Side-chain swaps in a minibinder against a beta-lactamase hydrolase-like protein

The target is the phosphatase-like domain of a beta-lactamase hydrolase-like protein from Gammaproteobacteria: MSLSIPNLLFVEPNHYAGGYVSPEALEQVKAAGITHVIDMLPDNEHGGFDEAGLAGELGLFYAHLPILGGHDLSRDNAEALDRLLAEAGDSKVLVHCMSGNRVGALFALRAHWVQGLPAVEALQVGRRYGLTKLEPLVIQLIGL

The starting design is a 65-residue minibinder: SIAAYNLSDATDDLSVLKFLYGDESEKFQQIAKYVEELKNANDEEAKIIYKKIKKLIKELKEENQ

Folding the sequences together gives this model.
């Protein structure tokens, strides 16, 4: 399995988290048996690439959950992520932004605010999903 | 693209800076203005603007040490 996606992480049993998905990478995503893509890039970070369009052509389930700045690290967006993951069930899901950092941030918030994990454990979930630069903000948001 | 990557990275920097230092200082506001300029920058412009942002971030951190 070869995916040209920066900072790609696999979190058991069925989640992939990573950075930018090029058109070539999206074709690799299909070939790897991933069926769902959750795209966290704001529109102005796509570089003119119609990811939704190509995902549709490839028969992938595609959802756009743009995370632009710290204000998008919200309970509503954590709940939206949770619903999208629940809809995918046991299917293989890729969740991506530009570096993976925003993905990790939102997974930490989902773990704490939606799944009810204690804050310390939720932070570790975020790290497993790619949380780096945004960690100080996540720490504040979950009360550590 | 370079412009998209720099915008994403600088936007995250701005979010962390706002948490750490607030949004009222002149230097924070200057960084925010440059991040706004990145939204419409081509790759060459983005390299120039990004360097200015990183310099200002360093200065802001030094002012708060």
């Amino acid at each position: 399995m070869s995916l040209s996606i920066p900072n790609l992480l696999f979190v058991e049993p069925n989640h992939y988290a990573g950075g930018y998905v090029s058109p070539e990478a999206l074709e690799q995503v299909k070939a790897a048996g991933i069926t769902h893509v959750i795209d966290m890039l704001p529109d102005n970070e796509h570089g003119g690439f119609d990811e939704a369009g190509l995902a549709g052509e490839l028969g992938l389930f595609y959802a756009h959950l743009p995370i632009l700045g710290g204000h998008d690290l919200s309970r509503d967006n954590a709940e939206a992520l949770d619903r999208l993951l629940a809809e995918a069930g046991d299917s293989k899901v890729l969740v991506h932004c530009m570096s993976g950092n925003r993905v990790g941030a939102l997974f930490a918030l989902r773990a704490h605010w939606v799944q009810g994990l204690p804050a310390v454990e939720a932070l570790q979930v975020g790290r497993r999903y790619g949380l780096t630069k945004l960690e100080p903000l996540v720490i504040q948001l979950i009360g550590l | 693209s370079i412009a998209a990557y720099n915008l994403s990275d600088a936007t995250d920097d701005l979010s962390v800076l706002k948490f750490l230092y607030g949004d009222e200082s002149e230097k924070f506001q200057q960084i925010a203005k440059y991040v706004e300029e990145l939204k419409n920058a081509n790759d060459e412009e983005a390299k120039i603007i990004y360097k200015k942002i990183k310099k200002l971030i360093k200065e802001l951190k030094e002012e708060n040490q």

The binder's first helix lies across a target site that mixes charged and polar residues (E45, N101, R102, K133, Q140), nonpolar ones (M98, L134, P136, L137) and the loop from L68 to G70. Nothing here is measured: every structure and outcome is a computed prediction. Each mutant is made from, and compared with, the best design so far, called the incumbent.

1. Problem: How would you describe the impact of A4L and D12E on binding? Solution: Negative, the prediction says. Binder L4 adds target G47 to its contact with E45, and E12 keeps aspartate's hydrogen bond to target N101 and salt bridge to R102. But binder V16 leaves target P136, so the longer side chains may nudge the helix out of place.

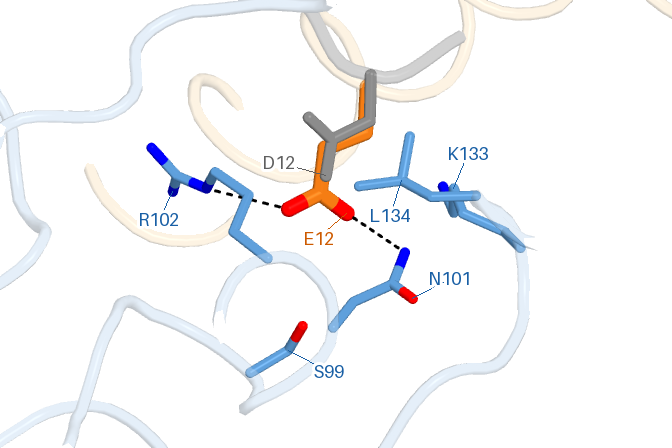
D12E beside target N101, R102 and K133, with the old side chain gray, the new one orange and target residues blue. Dashes in these pictures mark polar contacts in a single prediction; the description keeps to bonds found in a majority of the models.

2. Problem: Should S8R and D12A be kept? Solution: No; they are predicted to undermine binding severely. No reliable pose emerges. Binder S8 had hydrogen-bonded to target E45, and D12 had paired with R102. Removing that acid while adding a positive charge near the target's arginine is a plausible cause.

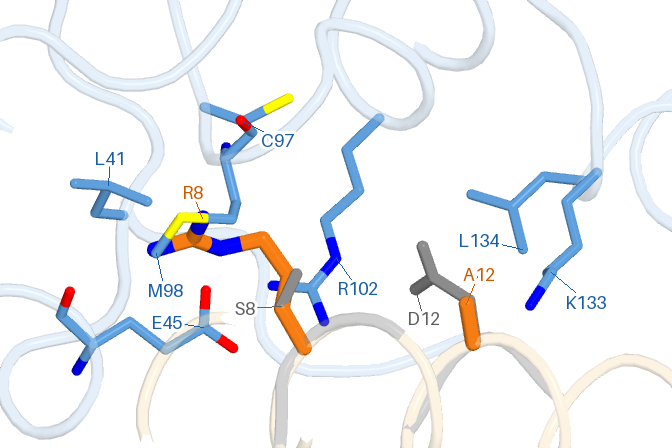
S8R and D12A laid onto the earlier pose, near target E45, M98 and R102.

3. Problem: Is complex formation favoured or disfavoured by A4K and F19V? Solution: Favoured, as modelled, and this mutant becomes the incumbent. Binder K4 keeps alanine's contact with target E45 and reaches N44, hydrogen-bonding to its backbone. The smaller V19 trades target P136 for L137 while keeping Q140, and binder V16 gains target K133. Either swap could be responsible.

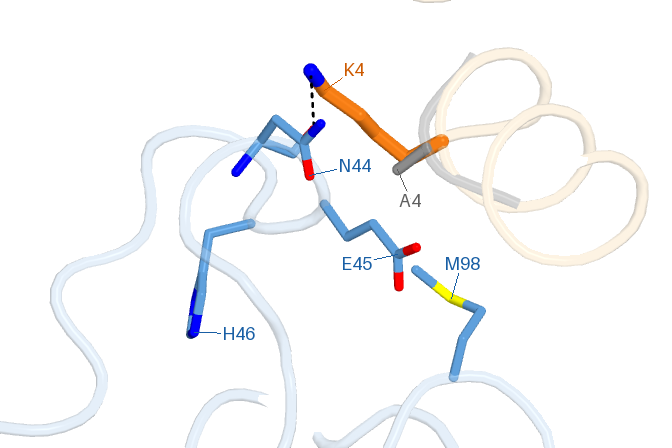
A4K near target N44 and E45.

4. Problem: Suppose S8Y and D12F were introduced. What would happen to binding? Solution: It is expected to weaken greatly. The pose shifts, with binder Y8 taking K4's place against target N44 and E45. F12 rests against target I67 to G69, R102 and L134, but cannot make aspartate's hydrogen bond or salt bridge. Nonpolar contact seems a poor substitute here.

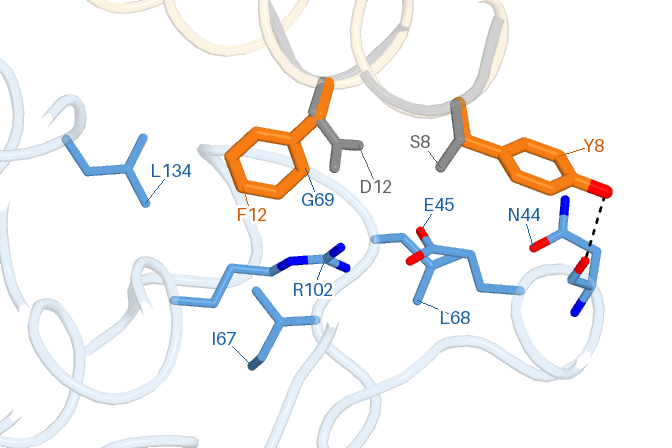
S8Y and D12F with the old binder laid onto the new pose, near target N44, E45, L68 and R102.

5. Problem: Quick sanity check on K4R and T11H: gain, loss, or wash? Solution: A predicted loss. Binder R4 leaves target N44 to hydrogen-bond with target Y20 and the E45 backbone. H11 keeps threonine's contact with target L68 and adds a backbone bond there. Yet binder S8 loses its hold on E45, which may outweigh these additions.

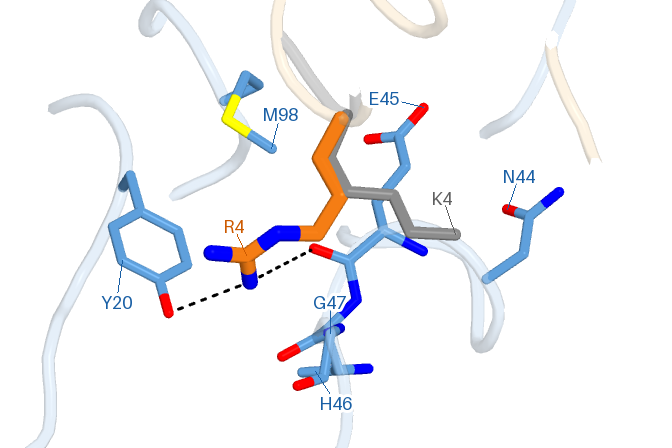
K4R near target Y20, N44 and E45.

6. Problem: How do D12E and V16Q affect binding? Solution: Very negatively, by prediction. The mutant cannot be placed with confidence. Binder V16 had covered target K133, L134 and P136, a largely greasy surface that probably suits polar glutamine poorly, while the longer acid may strain position 12's fit with target N101 and R102.

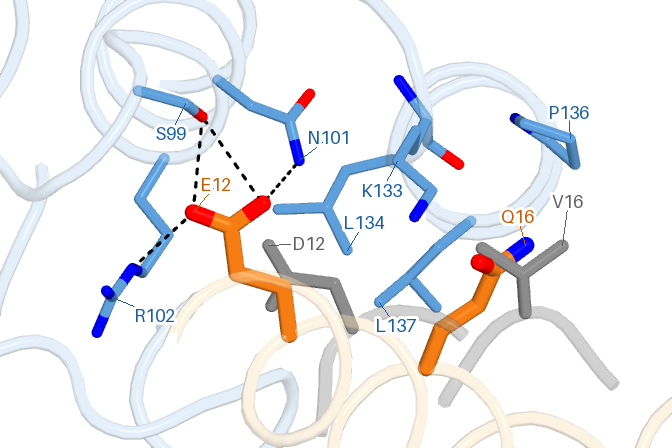
D12E and V16Q near target R102, L134 and P136.

7. Problem: Are K4R and V16M worth adopting? Solution: No; computed binding falls sharply. Binder R4 again turns from target N44 toward Y20, and binder S8 again loses target E45, suggesting that arginine disturbs this bond. M16 retains only target P136, giving up valine's contacts with K133 and L134.

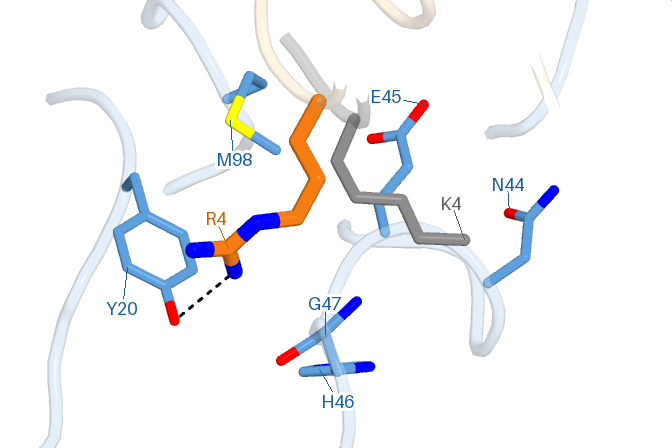
K4R beside target Y20, E45, H46 and G47.

8. Problem: Do K4A and S15D favour or disfavour the complex? Solution: They favour it in the prediction, making this mutant the incumbent. Binder A4 gives up target N44 but still touches E45, so the lysine appears dispensable. S15, which bonded to the target's G70 backbone at the start, only grazes that loop in the outgoing incumbent. D15 restores the bond, plausibly because a carboxylate is a good acceptor for a backbone NH.

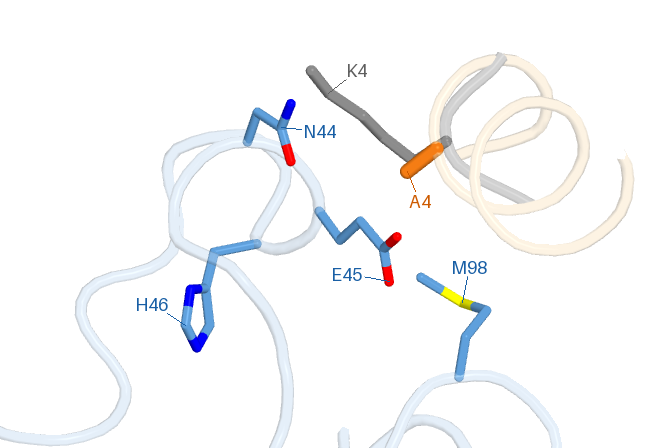
K4A near target N44 and E45.

9. Problem: What would S8P and D12E do to binding? Solution: They are expected to weaken it badly. Binder P8 touches target E45 and M98 but loses serine's hydrogen bonds, and proline tends to distort helices. E12 keeps the salt bridge to target R102 while losing N101 and K133. Binder A4 also leaves target E45.

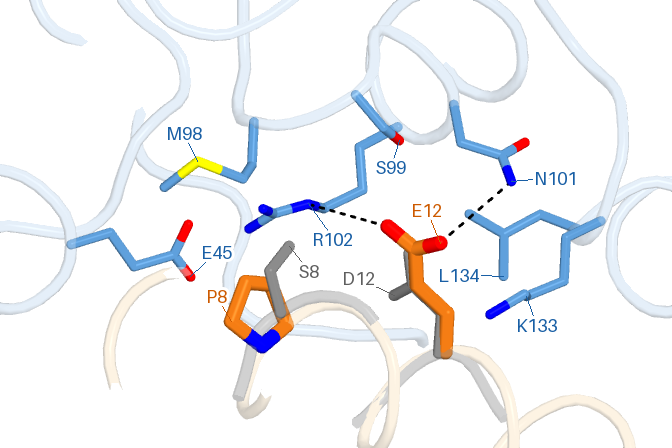
S8P and D12E near target E45, M98, N101 and R102.

10. Problem: Gain, loss, or wash for E24K and E63D? Solution: A predicted wash, so the incumbent stays. Binder position 24 lies in a loop and 63 in the third helix. Neither makes lasting contact with the target before or after, which probably explains why even a charge reversal matters little.

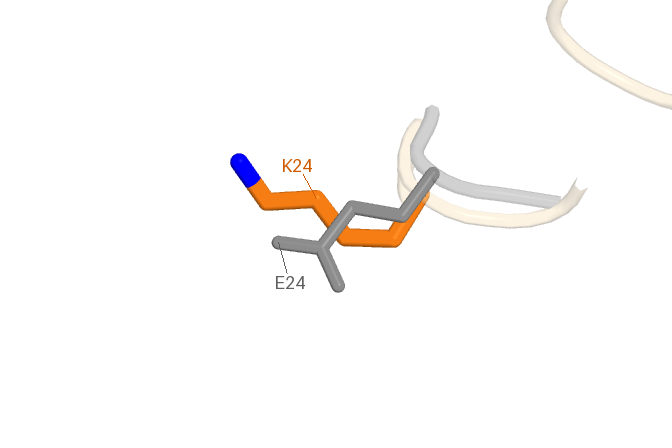
E24K, with no target residue close enough to draw.

11. Problem: What is the impact of S8W and D9L? Solution: Strongly negative, as computed. No trustworthy pose is found. Tryptophan is probably too large for the space binder S8 occupies among target E45, M98 and R102, and leucine cannot reproduce binder D9's salt bridge to target K133.

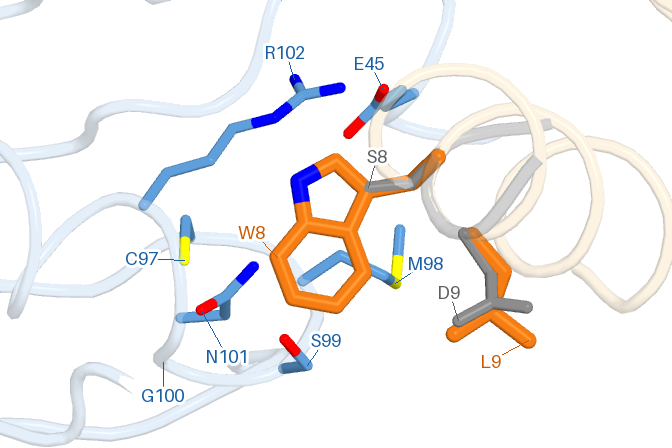
S8W and D9L laid onto the earlier pose, near target E45, M98 and R102.

12. Problem: Should Y5W and V19L be retained? Solution: No; they are predicted to reduce binding. Binder W5 keeps tyrosine's contact with target M98 and adds S99, while L19 meets target P136, L137 and Q140 just as valine does. Binder V16 loses target K133, but otherwise the contacts do little to explain the decline.

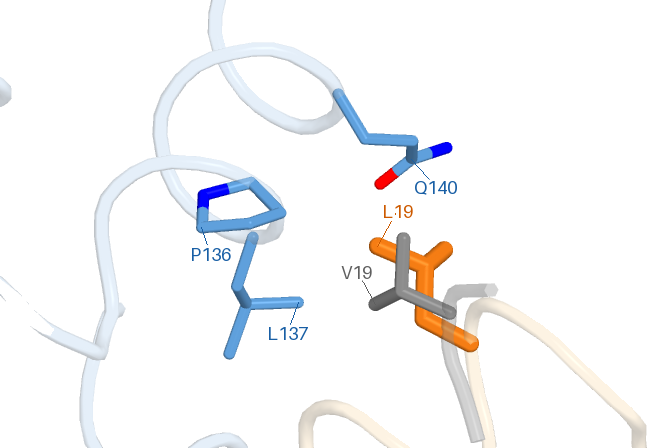
V19L against target P136, L137 and Q140.

13. Problem: Is association favoured or disfavoured by Y5F and D15P? Solution: Heavily disfavoured, as modelled. Binder F5 only brushes target M98, on which tyrosine rested. P15 touches target G70 and L137 but loses aspartate's hydrogen bond. Binder S8's bonds to target E45 and R102 vanish too, as does A4's contact with E45, perhaps because proline bends the helix.

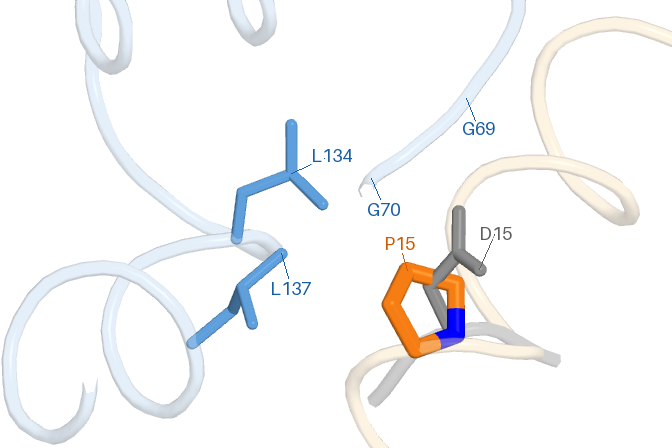
D15P near target G69, G70 and L137.

14. Problem: Suppose the binder carried S8H and D12E. How would it bind? Solution: Far more weakly, the prediction suggests. Binder H8 touches target M98 and hydrogen-bonds to R102, but lacks serine's bond to E45. E12 holds target R102 yet loses N101 and K133, and binder D13 no longer lies against K133. Keeping the charge seems insufficient without the fit.

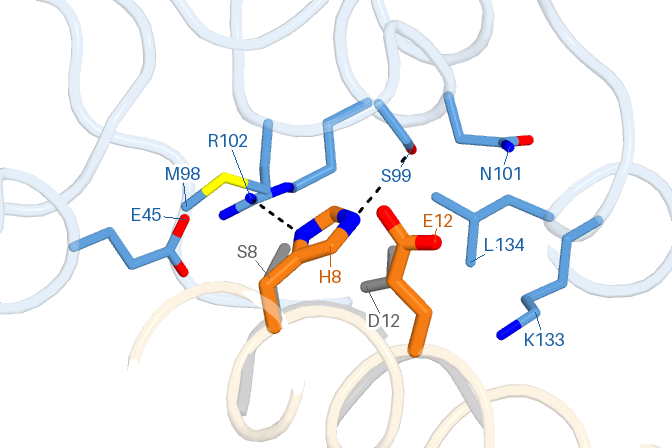
S8H and D12E near target E45, N101, R102 and K133.

15. Problem: A quick check on Y5R and S8L: gain, loss, or wash? Solution: A large predicted loss. The binder adopts another pose, in which R5 has no stable partner and L8 merely skims target P6 and N7. Losing both the aromatic contact with target M98 and serine's bond to E45 probably unseats this end of the helix.

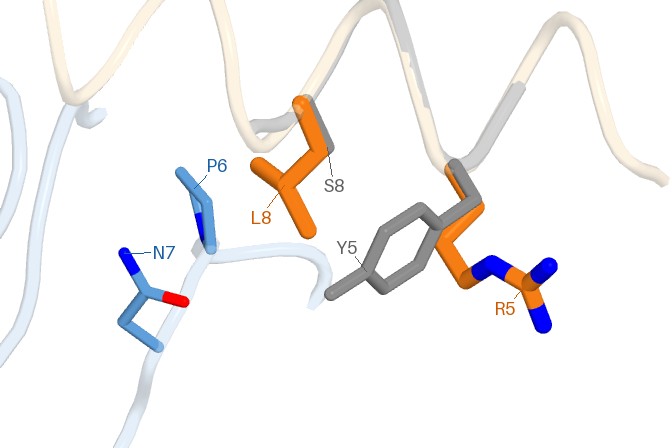
Y5R and S8L with the old binder laid onto the new pose, near target P6 and N7.

16. Problem: How would you rate the effect of D9N and D15S? Solution: Negative, by prediction. Neutral binder N9 keeps the backbone hydrogen bond to target K133 but loses the salt bridge, and S15 lets go of the target's G70 backbone. Binder K54 is no longer near the like-charged K133, but any relief apparently fails to offset the missing acids.

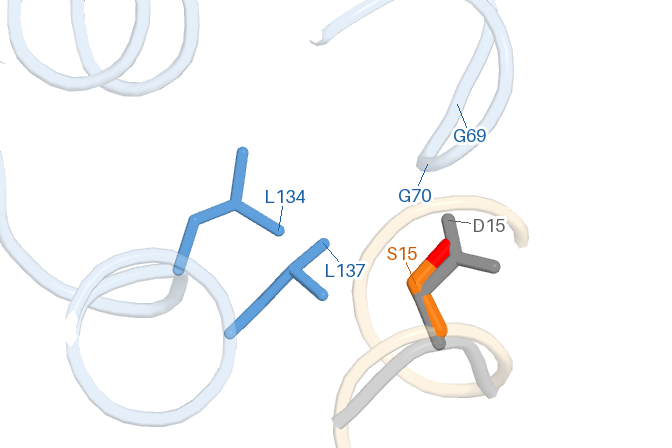
D15S near target G69, G70, L134 and L137.

17. Problem: Should Y5L and D12G go into the design? Solution: No; modelled binding deteriorates greatly. The placement becomes uncertain. Glycine removes the binder side chain that held target N101 and R102 and may loosen the helix, while leucine replaces the ring that lay on target M98.

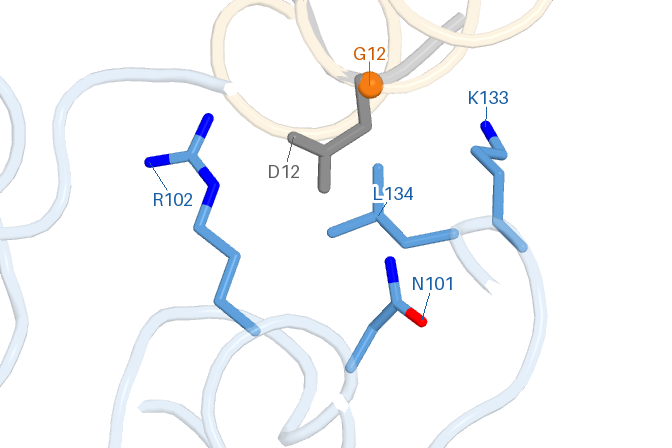
D12G laid onto the earlier pose, near target N101, R102, K133 and L134.

18. Problem: Is the complex favoured or disfavoured by Y5D and V19W? Solution: Strongly disfavoured, in the prediction. No dependable pose results. Aspartate puts a charge where binder Y5 met nonpolar target M98, and tryptophan may crowd target P136, L137 and Q140, where valine fits.

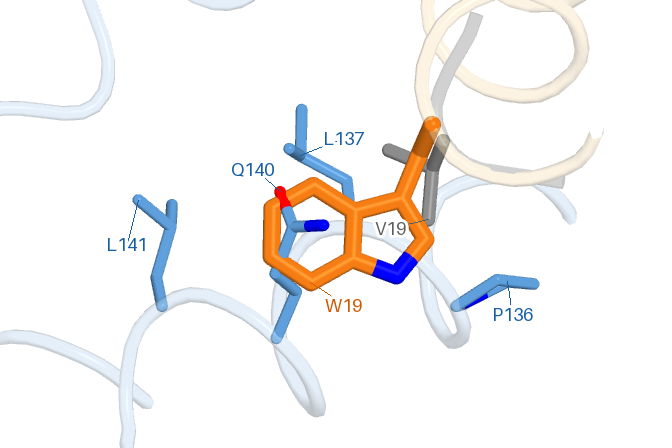
V19W laid onto the earlier pose, near target P136, L137, Q140 and L141.

The best design overall is mutant 8: SIAAYNLSDATDDLDVLKVLYGDESEKFQQIAKYVEELKNANDEEAKIIYKKIKKLIKELKEENQ

It differs from the start only by F19V and S15D, since position 4 returns to alanine. It is predicted to bind far better than the start, with a confidently modelled interface.

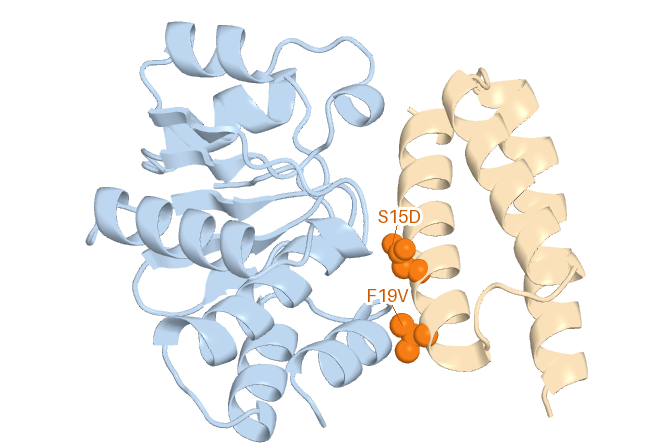
The final complex, target pale blue and binder pale orange, with side chains that differ from the start as orange spheres.

What does this target want from a binder? Swaps always come in pairs, so each preference is an inference. The predictions favor a helix centred on S8 and D12: a small hydrogen-bonding side chain toward target E45, and a short acid toward target N101 and R102. Every mutant altering either position fares worse, even with glutamate at 12. They also favor acids at binder 9 and 13 for target K133, and aspartate at 15 for the target's G70 backbone.

On the flanks, they favor binder Y5 on target M98 and compact valines at 16 and 19 over target L134, P136 and L137. Alanine suffices at binder 4, and the swaps at 24 and 63 matter little. They disfavor bulk at 8, losing or lengthening the acid at 12, arginine at 4, longer side chains at 16 and 19, and proline in the binding helix.